# A nanobody interface with an eL8/eL30/eS12/Gadd45 domain

## The binding site

A surface that mixes charged side chains, exposed backbone and small nonpolar patches poses a problem of balance: a binder must displace water without leaving polar groups unpaired. The target here, a ribosomal protein eL8/eL30/eS12/Gadd45 domain-containing protein from Bacillota, presents such a surface. All structures and outcomes come from computational prediction, and real binding may differ.

Target sequence: MTHCARSLQPIMNSKLNSAIGFAMKAGKLVSGDFSVEKTVRARKAKLALIDSEASDNTKDKYRSMCENAGIALIEVEELGRWIGKPGRMIAAATDEQFTTMIKRASAQE

Starting nanobody (VHH): QLQLVESGGGLVQAGGSMRLSCAASRNIDKFSMGWHRQAPGKQRELVAKIYGGKTYYADSVKGRFTISRDNTKNTVYLQMNSLKVEDTAVYYCAALDIILYEFYWGQGTQVTVSS

Co-folded model of the target and the binder:
Amino acid sequence: MTHCARSLQPIMNSKLNSAIGFAMKAGKLVSGDFSVEKTVRARKAKLALIDSEASDNTKDKYRSMCENAGIALIEVEELGRWIGKPGRMIAAATDEQFTTMIKRASAQE
Amino acid sequence: QLQLVESGGGLVQAGGSMRLSCAASRNIDKFSMGWHRQAPGKQRELVAKIYGGKTYYADSVKGRFTISRDNTKNTVYLQMNSLKVEDTAVYYCAALDIILYEFYWGQGTQVTVSS
């Protein structure tokens, strides 16, 4: 009994990961520090997503930026994997429907 | 749903004080509560927030504005002292549901600071 069952059960996050992937394929996510910062500051972002392994400095930067823009910032495990861009730590959704889908999937965890 | 209604705005002379109120339609314990403002021709910006006993203030208002909440009345306040013409804006009450990741906004109240 050495590890929690959560490490063996990806299903709790499968809806979230699928929603993120669908939004990326639909062209409704931007990713990367430059693109996301530009999009949030222009008030075009509806939601931001940050990798749970991002540095504290990066998290603080985007928390402040998102709060000022009045949008939520959701921490996501392995974000780069689900958007098909390994190593990316930050993304933003620009579409209301995908934003709602992602928020609902995240809240169910 | 959460409804927010601001009150207390109006005209005030520079150097004066004003208190804004935000009444919530239900219990606000789980929400991060805040005030934003939008000056003519500018983007809406965060002014102050309160959550979990902690407060935040934008640099432009720090030391002059105080946010507080009265949970028994489901009300949030913004005390604004030493007002400047630059503080002229529509002030919006905002609530962030940290579980559902939803922002709720009031209709806004105009604050006009005359020289």

Numbering runs sequentially along each chain. The binder's framework residues Q43, R44 and L46 form hydrogen bonds with target R41, R43 and N68, respectively, and its CDR2 and CDR3 loops also meet the target. Each round modifies the incumbent, the best design so far, and is judged against it.

## The CDR3 contact surface

Round 1 makes the CDR3 replacements L100P/F103I, which sharply lower predicted affinity relative to the incumbent. Binder L100 originally grazes target K103 and A107, while F103 rests on the target loop at G70 and I71. The variant cannot be placed reliably. Proline may distort CDR3, or isoleucine may cover the loop poorly; the two effects are not separated.

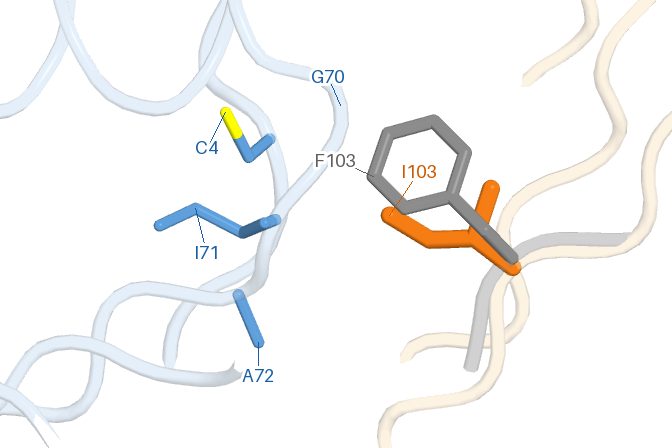
F103I near target G70, I71 and A72, with the old side chain in gray, the new in orange and target residues in blue. Here and below, any dashes link polar atoms that lie close in one sampled model; the discussion ignores those that don't recur across predictions.

In round 2, Y101T would, on this prediction, make binding much weaker. Binder Y101, in CDR3, lies against target A72, I74 and K103 and forms a backbone hydrogen bond to K103. Threonine yields no dependable binding geometry, probably because it is too short to span this patch.

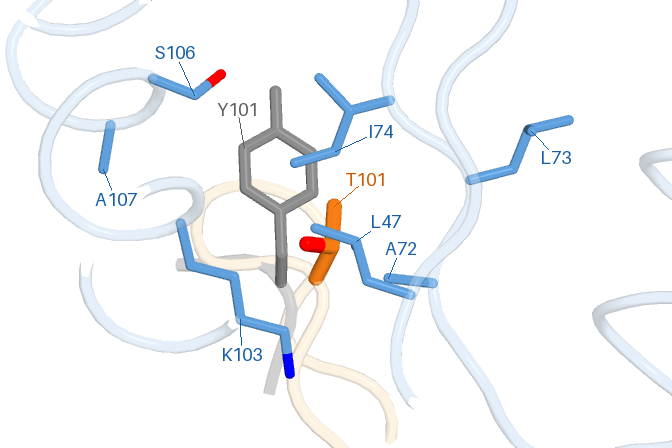
Y101T overlaid on the incumbent's pose, near target A72, I74 and K103.

Round 3 tests Y101H/F103E: a probable large impairment. Binder Y101 and F103 both cover largely nonpolar surface, and without them no convincing complex emerges. Histidine's polarity, or the cost of burying glutamate against target G70 and I71, could be responsible.

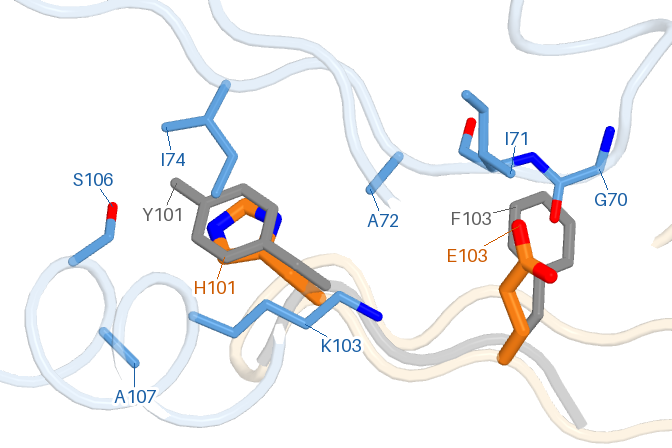
Y101H/F103E overlaid on the incumbent's pose, near target G70, I71, I74 and K103.

The Y101D variant of round 4 is predicted to leave the binder far less able to bind. Aspartate might seem a partner for target K103, but no reliable pose results. A short, charged group is presumably a poor substitute for a ring against target A72 and I74.

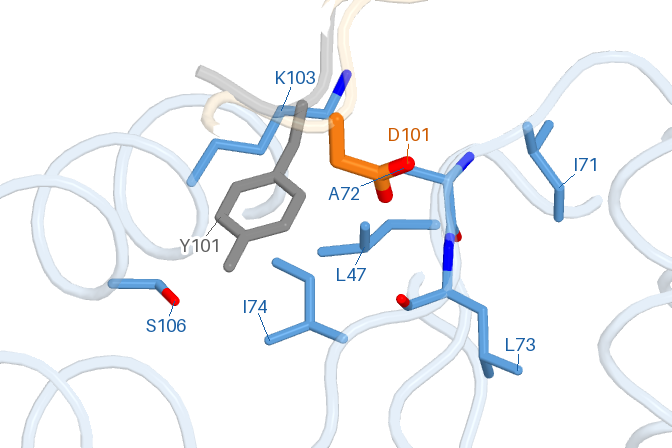
Y101D overlaid on the incumbent's pose, near target A72, I74 and K103.

In round 5, with the incumbent as baseline, I99M/Y101L lowers predicted affinity. Binder I99, in CDR3, only brushes target A107 beforehand, and the variant's placement is uncertain. Leucine is nonpolar but may fit the Y101 patch less well than a flat ring, although this pair alone cannot assign the loss.

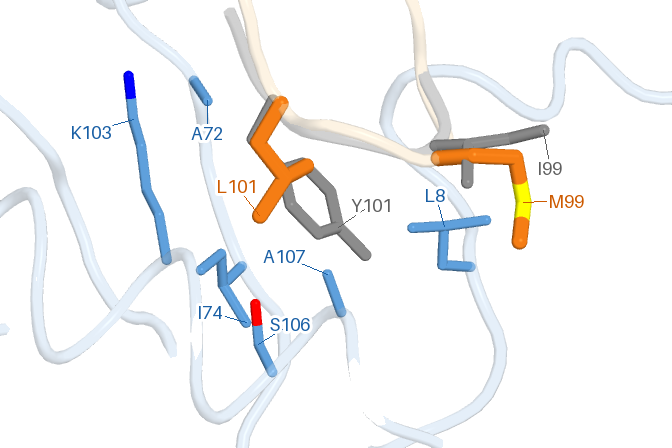
I99M/Y101L near target A72, I74, K103 and A107.

## The charged contacts

Round 6 introduces K49H in CDR2, which on this prediction would make binding much weaker. Binder K49 lies along target helix residue E67 and forms a salt bridge with it. Histidine, shorter and mostly uncharged at neutral pH, probably cannot maintain that pairing, and the complex is left undefined.

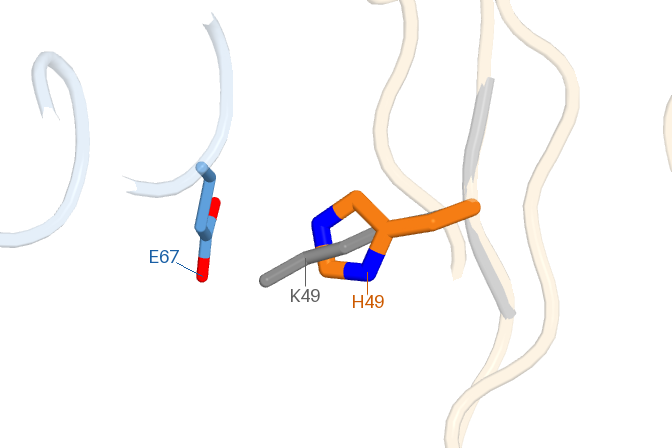
K49H overlaid on the incumbent's pose, beside target E67.

Round 7 tests Y101N/E102Q: a probable large impairment. Binder E102, in CDR3, pairs with the charge of target K103 while Y101 leans on the same lysine. The replacements remove both charge and ring, and either loss could explain why no trustworthy pose is found.

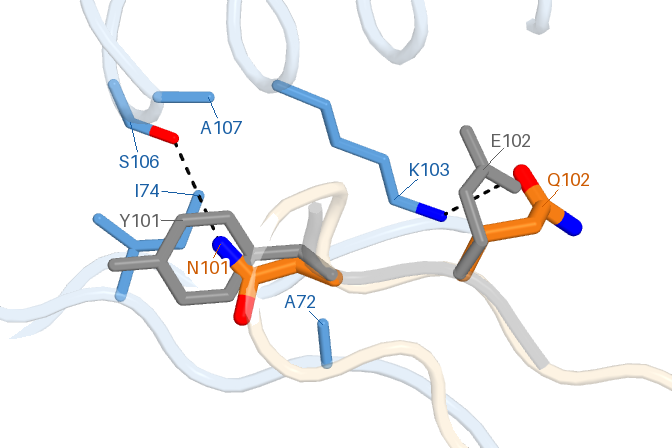
Y101N/E102Q near target A72, I74 and K103.

## CDR3 between the target's loop and helix

The L100V variant of round 8 is expected to leave the binder less able to bind. Binder L100 makes only glancing contact with target K103 and A107, yet the variant has no secure placement. The contacts do not explain this result.

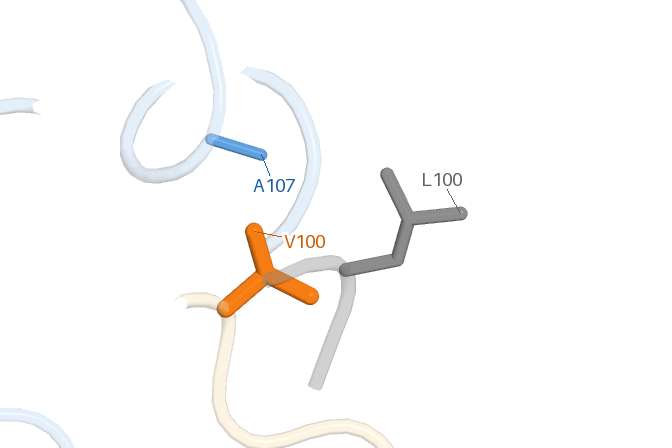
L100V beside target A107.

In round 9, Y101W/F103L greatly lowers predicted affinity from the incumbent's baseline. Both side chains remain hydrophobic, but no reliable complex is obtained. Tryptophan may be too bulky for the patch around target I74, or leucine may lack the flat face that suits target G70 and I71.

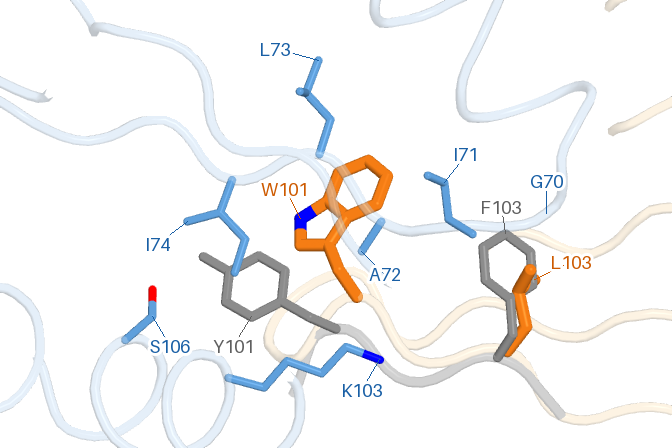
Y101W/F103L overlaid on the incumbent's pose, near target G70, I71, I74 and K103.

In round 10, Y101F/F103Y would, on this prediction, make binding much stronger. Binder F101 retains the contacts with target A72, I74 and K103, including the backbone hydrogen bond, and also reaches S106. Binder Y103 covers target G70 and I71 as before. In effect a hydroxyl moves between rings, perhaps to a position where it is easier to solvate, though neither replacement can be credited alone. Both are carried forward in the new incumbent.

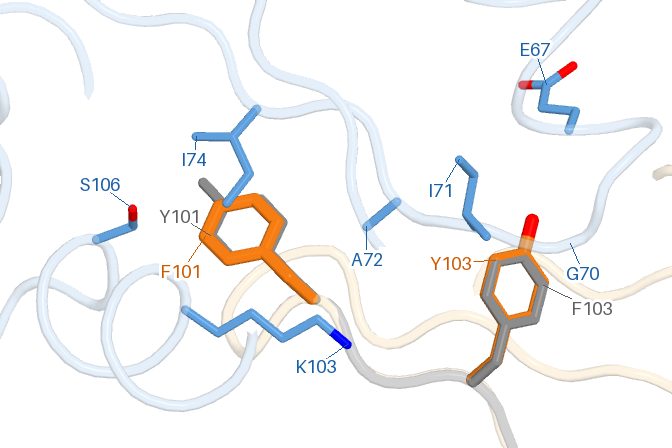
Y101F/F103Y near target G70, I71, A72, I74, K103 and S106.

Round 11 tests L100D/Y103R: a probable large impairment. Charges replace the binder leucine that skims target K103 and A107 and the ring over target G70 and I71, leaving the pose unresolved. Either charged group may be costly to remove from water.

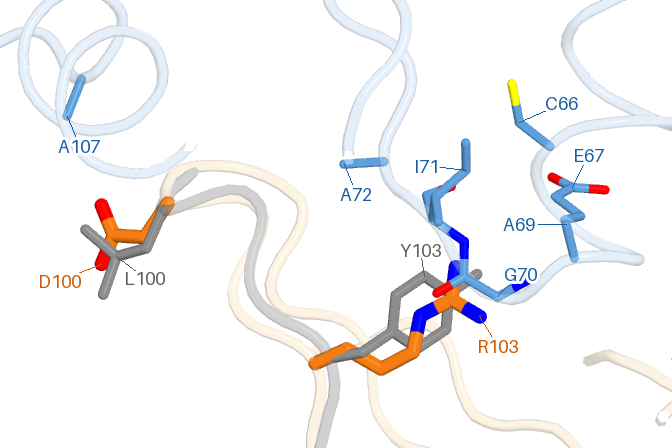
L100D/Y103R overlaid on the incumbent's pose, near target E67, G70, I71 and A107.

## The surface from target E67 to I74

The K49Y/L96F variant of round 12 is predicted to leave the binder far less able to bind. Tyrosine cannot form the salt bridge to target E67, while phenylalanine enlarges a CDR3 residue that scarcely reaches target A72. No dependable pose emerges. Loss of the charge would agree with round 6, but L96F may contribute.

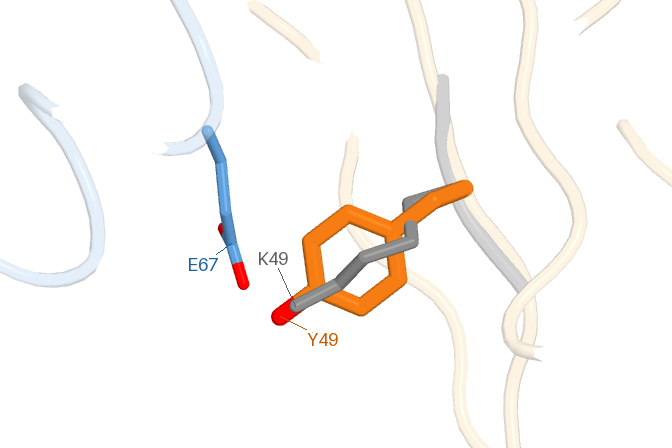
K49Y overlaid on the incumbent's pose, beside target E67.

In round 13, Y103Q sharply lowers computed affinity relative to the incumbent. The binder loses its ring over target G70 and I71 and is no longer positioned with confidence. Glycine leaves backbone accessible, and an aromatic face plausibly covers it better than a flexible amide.

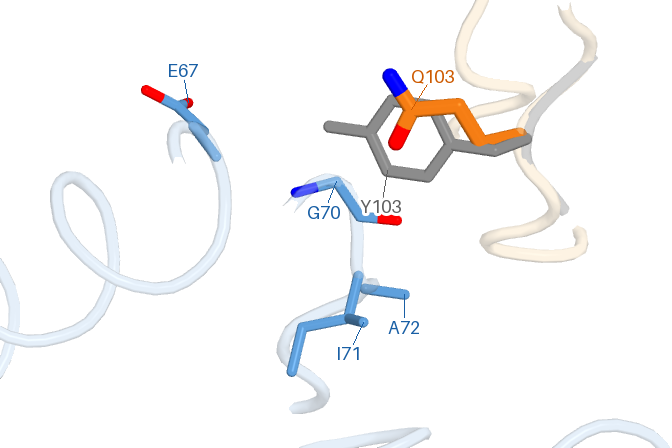
Y103Q overlaid on the incumbent's pose, near target G70 and I71.

In round 14, F101P would, on this prediction, make binding much weaker. Proline removes the ring that meets target A72, I74, K103 and S106, and no clear arrangement takes its place. With its constrained backbone and missing amide hydrogen, it may also disrupt the hydrogen bond to target K103.

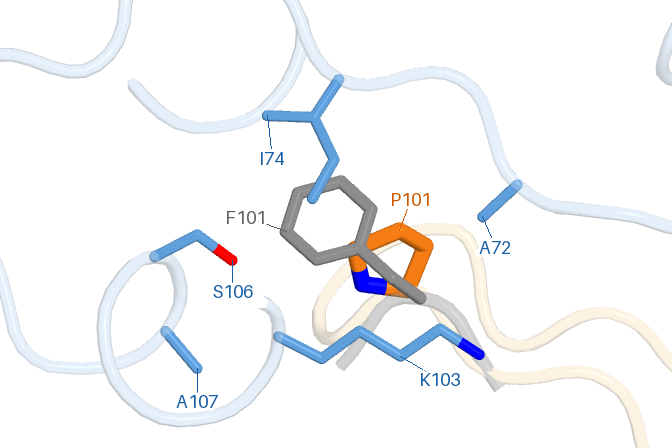
F101P near target A72, I74, K103 and S106.

Round 15 tests F101E: a probable large impairment. Glutamate reaches farther than the aspartate of round 4 but likewise gives no credible complex. The nearby charge of target K103 apparently cannot compensate for losing nonpolar contact with A72 and I74.

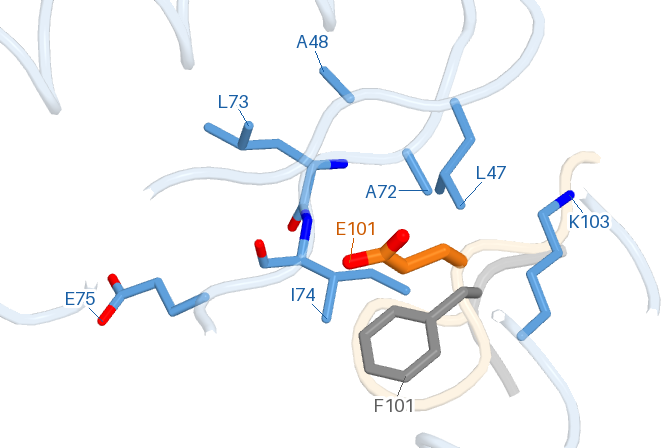
F101E overlaid on the incumbent's pose, near target A72, I74 and K103.

## The target's C-terminus and the E67 helix

The I99M variant of round 16 is expected to leave the binder better able to bind. Where isoleucine only brushes target A107, binder M99 lies against Q108 and E109 at the target's C-terminus. The longer, unbranched side chain probably supplies the necessary reach, and this variant becomes the incumbent. The result also points to Y101L as the liability in round 5, although the background differs.

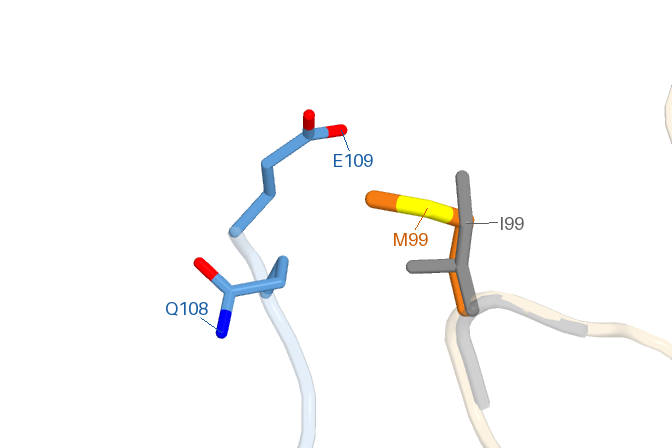
I99M beside target Q108 and E109.

In round 17, with the incumbent as baseline, K49A greatly lowers predicted affinity. Alanine has neither the length nor the charge with which binder K49 engages target E67, and the variant lacks a reliable pose. Together with the histidine and tyrosine variants, this suggests that the salt bridge helps anchor the complex.

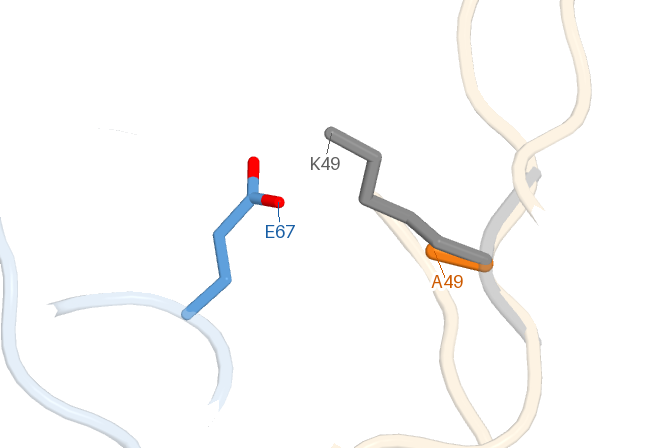
K49A overlaid on the incumbent's pose, beside target E67.

## The interface as a whole

The best design carries I99M/Y101F/F103Y. It is predicted to bind far better than the starting nanobody, and its interface is modelled with confidence.

Final sequence: QLQLVESGGGLVQAGGSMRLSCAASRNIDKFSMGWHRQAPGKQRELVAKIYGGKTYYADSVKGRFTISRDNTKNTVYLQMNSLKVEDTAVYYCAALDIMLFEYYWGQGTQVTVSS

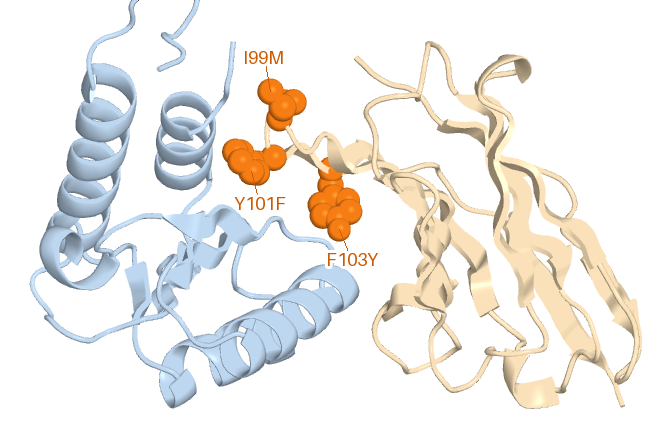
The final complex, with the target in pale blue, the binder in pale orange and the side chains changed by I99M/Y101F/F103Y as orange spheres.

The predictions favor a binder with aromatic rings at CDR3 positions 101 and 103, supported by complementary charges. The best pairing tested puts phenylalanine at 101, against target I74, K103 and S106, and tyrosine at 103, over target G70 and I71. Lysine at binder position 49 suits target E67. Glutamate at 102 pairs with target K103, although it is never replaced alone. Methionine at 99 extends contact to the target's C-terminus, and leucine is preferred to valine at 100 despite its marginal contact. Binder framework residues Q43, R44, L46 and W105 also meet the target but remain untested.

The predictions argue against removing the positive charge at binder position 49, placing small polar residues, acids or proline at 101, and exchanging the ring at 103 for a flexible polar chain. Hydrophobicity alone appears insufficient, since every variant with an aliphatic residue at 101 or 103 is predicted to bind less well, although the leucine and isoleucine examples all include a second replacement.